Student: The target is a response regulator transcription factor from Burkholderiales. The site mixes leucines and a phenylalanine with acidic side chains, so how does a nanobody cover the greasy groups while leaving the charged ones access to water or polar partners?

The target sequence: MNVLIVDDNQAAADLLRELLALQDHAAHCSYTAQQAIDAAAETAFDAALVDLVLPDLPGAELARRMRDQAGNKPLLLIAISGYGADEPGGTTAPGLFDHHLQKPIDFEDLDRILAPPAAR

The starting nanobody: QWQLVESGGGLVQAGGSLRLSCTASGFTSRSGIMGWYRQTAGNEREWVAFISRGGIADYADSVKGRFTISRDNAKNTVYLQMNSLKPEDTAVYYCAAFTLTPPLRRHWGQGTPVTVSS

Modelled complex:
């Protein structure tokens, strides 16, 4: 998969990129919502991991814009929340994100989510 | 078969330092990410730090600035330098490693206890 990682913690994003490369995914890191918007305008991503708390735009708003830009094209959106039950800044709209992960991200769960769907 | 062997735990006074080591060995010891977790009795394990094979490190907020993770890829060994230790750091510390072989699996050491007395 082509995967966009959006997280203002650069070490966390870069660490995820290294993990995804080991599982044969091509990952691009964006450390702000604006960087993610710019990257998505240049490249069609299959999936995006979006931290709900970003310095310039709420992650949920970024995800809404990415969903709108994708239109009918498949886009797997995964919300990343900080340690704890719910993120400050409110609940995301139903159906906006396909999956939700808490930090620290369970890499085994992420690997399963990004695995190619089995042929049916 | 994978084996993770931790060392360096013990009793230390608040403000002191300890250095933990963990060596991964086994059939094909090519870990992509190594790290440390800790656990107090009756609680879930808490993430402490990860380090990638390329040396990129991330830390839990509670230890940032006090703990430093490093690794020696040739020895397949990860280290945790723990400075300015607090009684709240008292826990059993577990080494963790993720293998490159699908499916991605996390492997645990048996743990090394650290006690920080005031």
């Amino acid at each position: 998969m082509n995967v966009l990682i959006v997280d203002d913690n650069q070490a966390a994003a870069d660490l995820l990129r290294e993990l995804l490369a080991l599982q044969d995914h091509a990952a691009h890191c964006s450390y702000t919502a604006q960087q993610a918007i710019d990257a998505a305008a240049e490249t069609a991503f299959d999936a995006a991991l979006v931290d709900l708390v970003l310095p310039d735009l709420p992650g949920a708003e970024l995800a809404r814009r990415m969903r709108d830009q994708a239109g009918n094209k498949p886009l797997l959106l995964i919300a990343i929340s900080g340690y704890g039950a719910d993120e400050p800044g409110g609940t995301t709209a139903p159906g906006l994100f396909d999956h939700h992960l808490q930090k620290p991200i369970d890499f085994e769960d992420l690997d399963r989510i990004l695995a190619p769907p089995a042929a049916r | 078969q994978w084996q993770l062997v931790e060392s360096g735990g013990g009793l230390v006074q608040a403000g002191g330092s300890l250095r933990l080591s963990c060596t991964a060995s086994g059939f094909t010891s090519r870990s992509g990410i190594m790290g440390w977790y800790r656990q107090t009795a009756g609680n879930e394990r808490e993430w402490v730090a990860f380090i990638s094979r390329g040396g990129i490190a991330d830390y839990a907020d509670s230890v940032k600035g006090r703990f430093t993770i490093s690794r020696d890829n040739a020895k397949n060994t990860v280290y945790l330098q723990m400075n300015s230790l607090k009684p709240e750091d008292t826990a059993v510390y577990y080494c963790a490693a993720f293998t490159l072989t699908p499916p991605l699996r996390r492997h645990w050491g048996q743990g090394t206890p650290v006690t920080v007395s005031s």

Tutor: We can examine that mutant by mutant. All structures and binding effects here come from computer prediction, with no laboratory measurement behind them. Numbering runs sequentially along each chain, without an antibody scheme.

Student: What does L104S do in the binder's CDR3?

Tutor: Leu104 lies against the target's Leu19, Phe107 and Asp111, with a backbone hydrogen bond to Asp111. Predicted affinity decreases sharply, so we keep the starting design. The mutant has no reliable binding pose; serine is probably too small and polar to cover that hydrophobic patch.

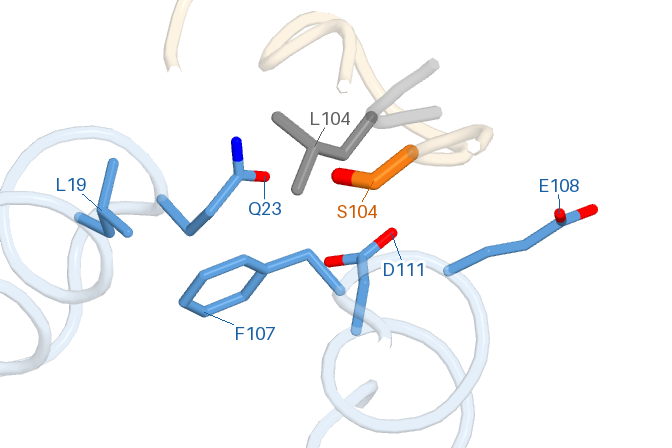
L104S near target Leu19, Phe107 and Asp111, with the old side chain gray, the new one orange and target residues blue. Dashes in these pictures mark polar contacts in a single prediction; the description keeps to bonds found in a majority of the models.

Student: And T101G, in the same loop?

Tutor: Thr101 has no consistent contact with the target. The mutant ranks far higher and becomes the working design. Gly101 makes a backbone hydrogen bond to target Gln23, which binder Leu100 now touches too. Binder Arg53 gains a backbone hydrogen bond to target Glu18, and binder Arg106 a salt bridge to Glu108, although binder Asp58 loses its hydrogen bond to Asn9. Glycine may let the loop settle closer to the helix.

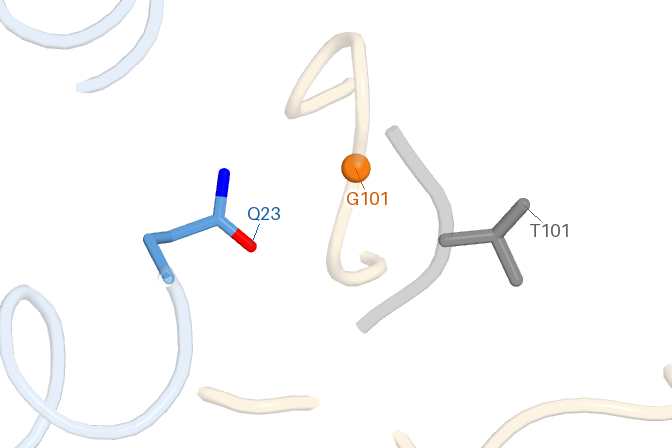
T101G beside target Gln23.

Student: What about I56K in CDR2?

Tutor: Ile56 rests on the target's Ala11, Asp14 and Leu15. The substitution is predicted to be strongly deleterious, and no dependable pose emerges. Despite the acids nearby, this spot seems to need nonpolar packing more than a positive charge.

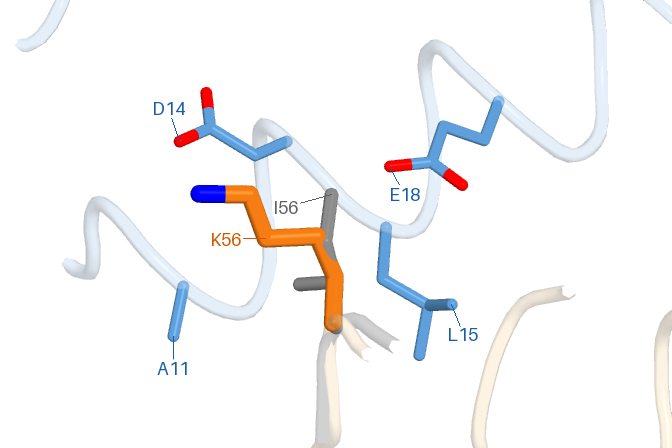
I56K with target Ala11, Asp14, Leu15 and Glu18.

Student: How does I33V in CDR1 fare?

Tutor: Ile33 touches the target's Leu15, Leu19 and Phe107. Predicted affinity increases, and valine joins the working design. It keeps Leu19 and Phe107 but gives up Leu15, while binder Ser52 shifts its packing from Glu18 to Leu15. Removing one carbon may ease the fit of neighbouring residues.

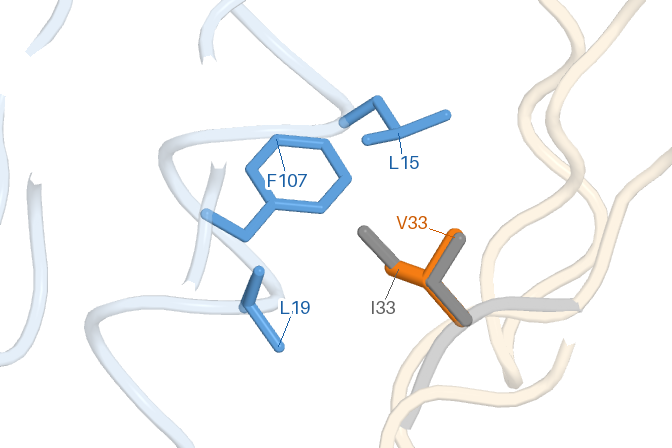
I33V among target Leu15, Leu19 and Phe107.

Student: What happens with L104F?

Tutor: Leu104 now contacts the target's Leu19, Gln23, Phe107, Glu108 and Asp111. This mutant ranks far lower. Phenylalanine retains all those partners, but binder Ser52, Arg53 and Leu100 lose their respective contacts with Leu15, Glu18 and Gln23. The larger ring may prop the surfaces apart. Together with serine, it suggests a space sized for leucine.

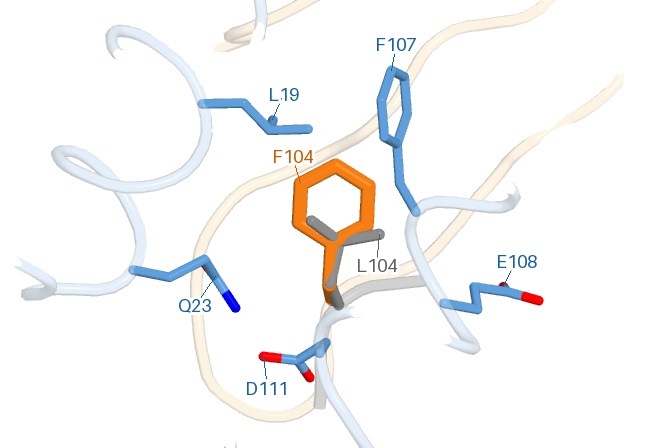
L104F with target Leu19, Gln23, Phe107, Glu108 and Asp111.

Student: And F50H in CDR2?

Tutor: Phe50 sits against target Phe107. The change is predicted to be neutral and is not adopted. Histidine preserves the contact, so a more polar ring apparently serves. Binder Arg106 adds a salt bridge to target Asp106, with no evident benefit.

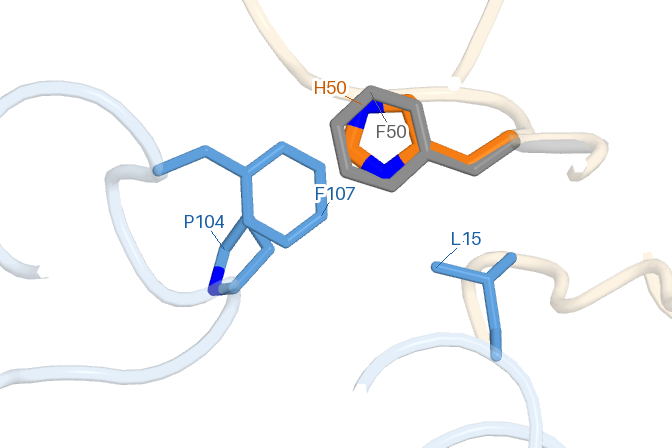
F50H near target Leu15, Pro104 and Phe107.

Student: What does P103G do in CDR3?

Tutor: Pro103 only grazes target Asp111. Predicted affinity decreases steeply. Glycine grazes the same residue, so the contacts do not explain the result. Proline restricts the backbone and might hold the neighbouring binder Leu104 in position.

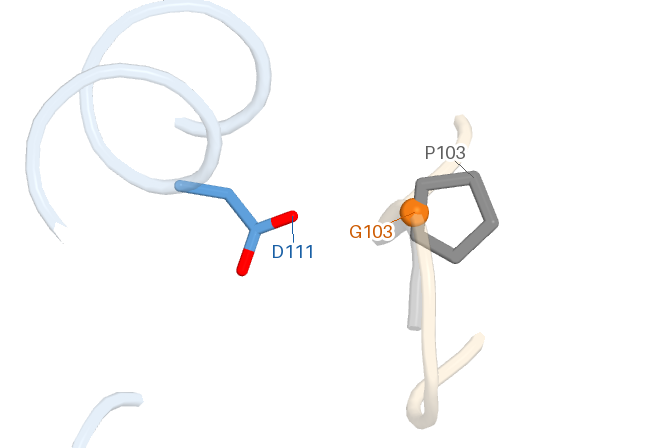
P103G beside target Asp111.

Student: How about S29D in CDR1?

Tutor: Ser29 has no lasting target contact. The mutant ranks level with the working design, and serine stays. Aspartate finds no partner either, and presumably faces water.

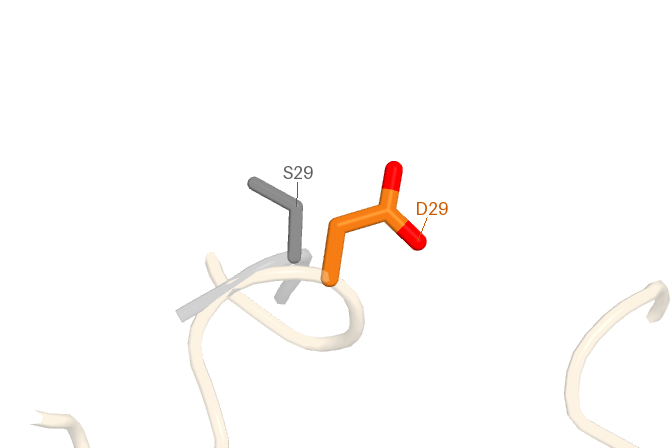
S29D, with no target residue close enough to draw.

Student: What comes of F50W?

Tutor: Phe50's partner is again target Phe107. Predicted affinity is essentially unchanged, so the working design stands. Tryptophan also reaches the target's Leu15 and Pro104, which suggests there is room here but little to gain by filling it.

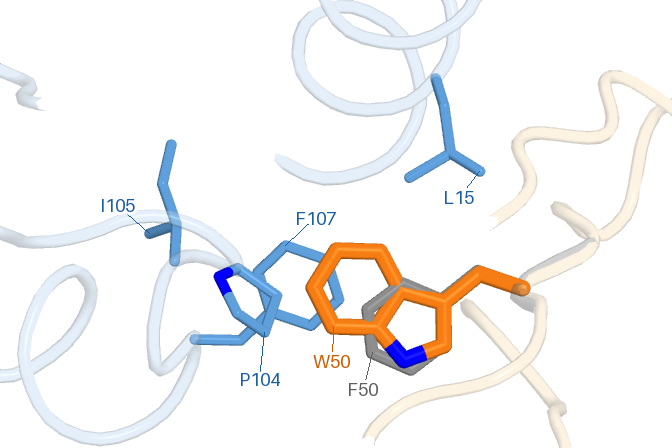
F50W with target Leu15, Pro104, Ile105 and Phe107.

Student: And G101L?

Tutor: Gly101 supplies the backbone hydrogen bond to target Gln23. Leucine ranks far lower and leaves the binder without a convincing pose. Since threonine is also much poorer than glycine, the loop probably lacks room for a branched side chain, or needs backbone angles that glycine adopts easily.

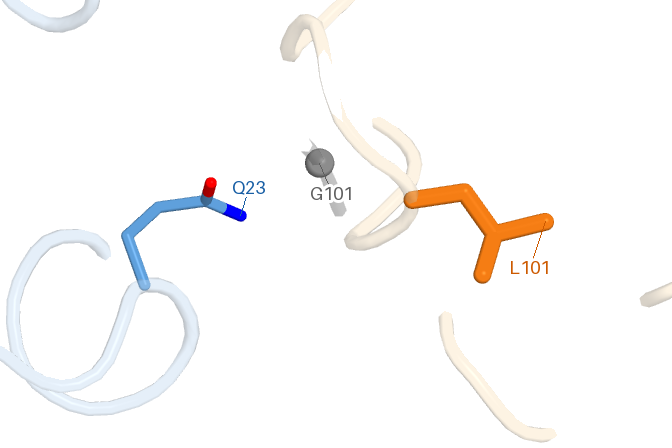
G101L next to target Gln23.

Student: What about its neighbour, with L100Y?

Tutor: Leu100 leans on the target's Leu22 and Gln23. Tyrosine is predicted to be neutral and is not carried forward. It keeps both partners and adds Leu19. Elsewhere in the binder, Ser52 regains packing against Glu18, while Val33 loses Phe107 and Arg53 loses its bond to Glu18. The gains and losses may cancel.

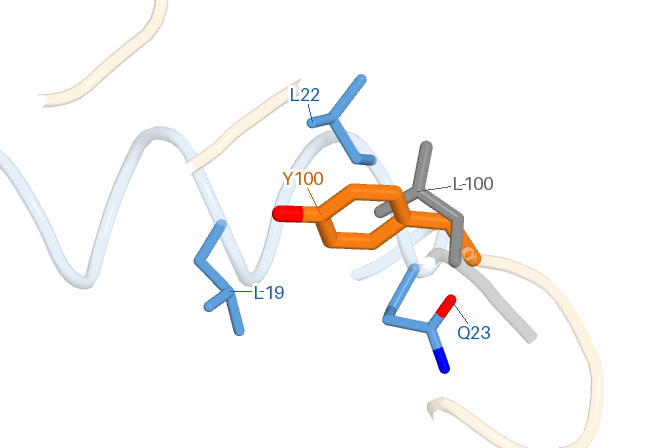
L100Y with target Leu19, Leu22 and Gln23.

Student: How does the pair D58N+R106M behave?

Tutor: Asp58 touches target Ala12, while Arg106 engages target Glu108 through packing, a backbone hydrogen bond and a salt bridge. Together the substitutions are predicted to be highly deleterious, and the binder cannot be placed reliably. Losing a positive charge beside an acid is a plausible cause, but neither change appears alone, so the blame cannot be assigned.

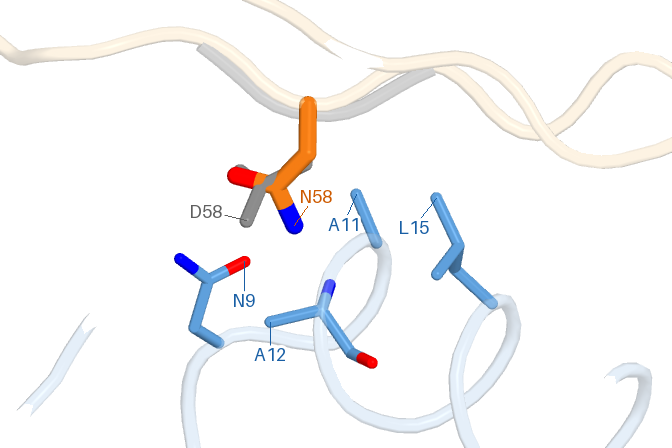
D58N, laid onto the earlier design's pose, near target Asn9, Ala11, Ala12 and Leu15.

Student: And F98I+L104F?

Tutor: Phe98 in CDR3 meets target Phe107, and Leu104 spans its patch around Leu19, Phe107 and Asp111. There is a large decrease in predicted affinity. Ile98 still reaches Phe107, but Phe104 loses Glu108 and the backbone bond to Asp111. Binder Leu100 and Gly101 both let go of Gln23, and Arg106 stops packing against Glu108. L104F alone ranks far lower, so this says little about isoleucine.

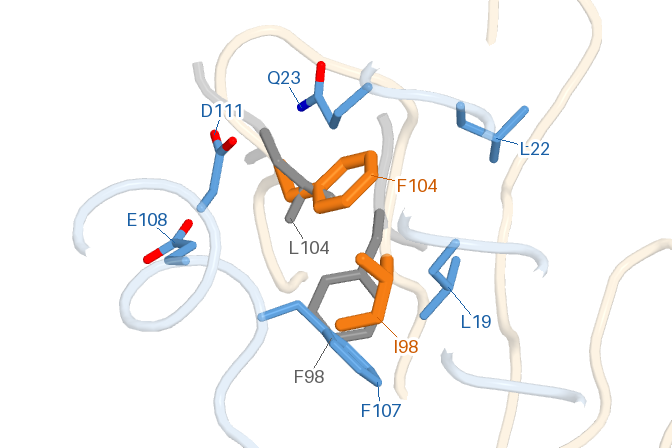
F98I+L104F with target Leu19, Gln23, Phe107, Glu108 and Asp111.

Student: What does F98Y do on its own?

Tutor: Phe98 contacts only target Phe107. The ranking hardly moves, and phenylalanine stays. Tyrosine holds the same contact, so its hydroxyl seems tolerated. Binder Arg106 loses its salt bridge to Glu108, a caution against treating that bridge as essential.

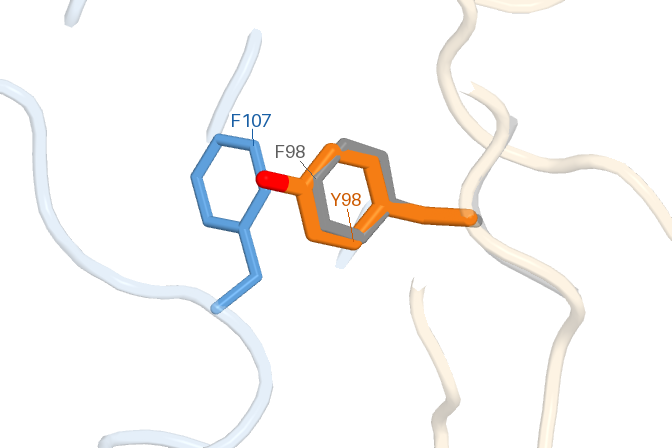
F98Y against target Phe107.

Student: What about V33I+I56T?

Tutor: Val33 touches the target's Leu19 and Phe107, and Ile56 covers Ala11, Asp14 and Leu15. The pair ranks much lower. Ile33 regains Leu15, and Thr56 keeps its position's partners while adding a hydrogen bond to Glu18. Binder Ser52 moves its packing from Leu15 back to Glu18, and Arg53 loses its bond there. Undoing the favorable valine probably costs something, and a polar residue at 56 may add to that.

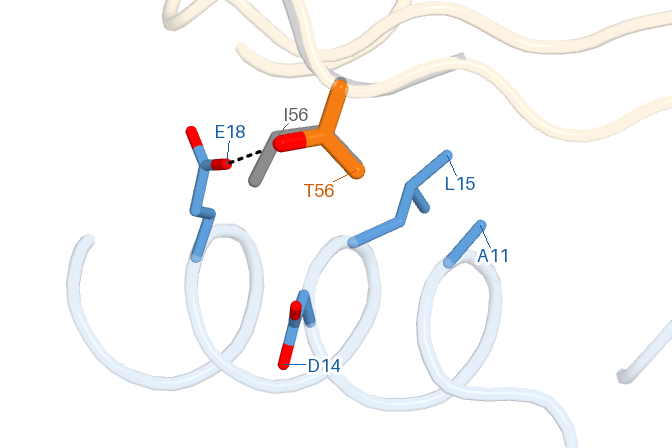
I56T near target Ala11, Asp14, Leu15 and Glu18.

Student: And S31I+F50H?

Tutor: Ser31 in CDR1 has no stable target contact, and Phe50 lies against target Phe107. The combination is predicted to be beneficial and becomes the working design. Ile31 has no regular partner either, His50 keeps Phe107, and binder Arg106 gains the salt bridge to target Asp106. F50H alone gives that bridge and is neutral, which points to Ile31, by itself or with histidine. The contacts do not show why.

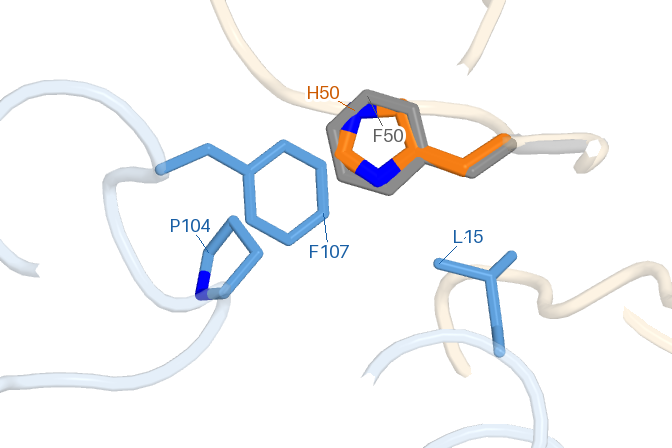
F50H from this pair, with target Leu15, Pro104 and Phe107.

Student: Which design ranks highest overall?

Tutor: The one carrying S31I+I33V+F50H+T101G. It ranks far above the start, and its interface is predicted with confidence.

Its sequence: QWQLVESGGGLVQAGGSLRLSCTASGFTSRIGVMGWYRQTAGNEREWVAHISRGGIADYADSVKGRFTISRDNAKNTVYLQMNSLKPEDTAVYYCAAFTLGPPLRRHWGQGTPVTVSS

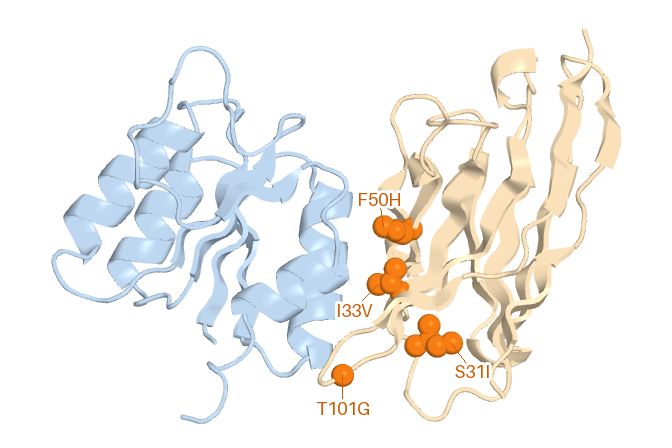
The whole final complex, with the target pale blue, the binder pale orange and side chains that differ from the start as orange spheres.

Student: So what does this target want from a binder?

Tutor: The predictions favor closely sized nonpolar side chains: binder Leu104 and Val33 over the target's Leu19 and Phe107, and binder Ile56 over Ala11 and Leu15. Rings at binder positions 50 and 98 also meet Phe107, with some freedom in their identity, and position 100 accepts leucine or tyrosine. Framework Trp47 rests on target Pro104 but is never varied.

Around that core, binder residues 52 to 54 hydrogen-bond to target Glu18, and binder Arg106 pairs with Asp106 and Glu108, though its separate contribution is uncertain. CDR3 does best with glycine at 101, bonding to target Gln23, and proline at 103, probably for loop shape. The predictions disfavor serine or phenylalanine at 104, lysine at 56, threonine or leucine at 101, glycine at 103, and removing the charges at 58 and 106 together.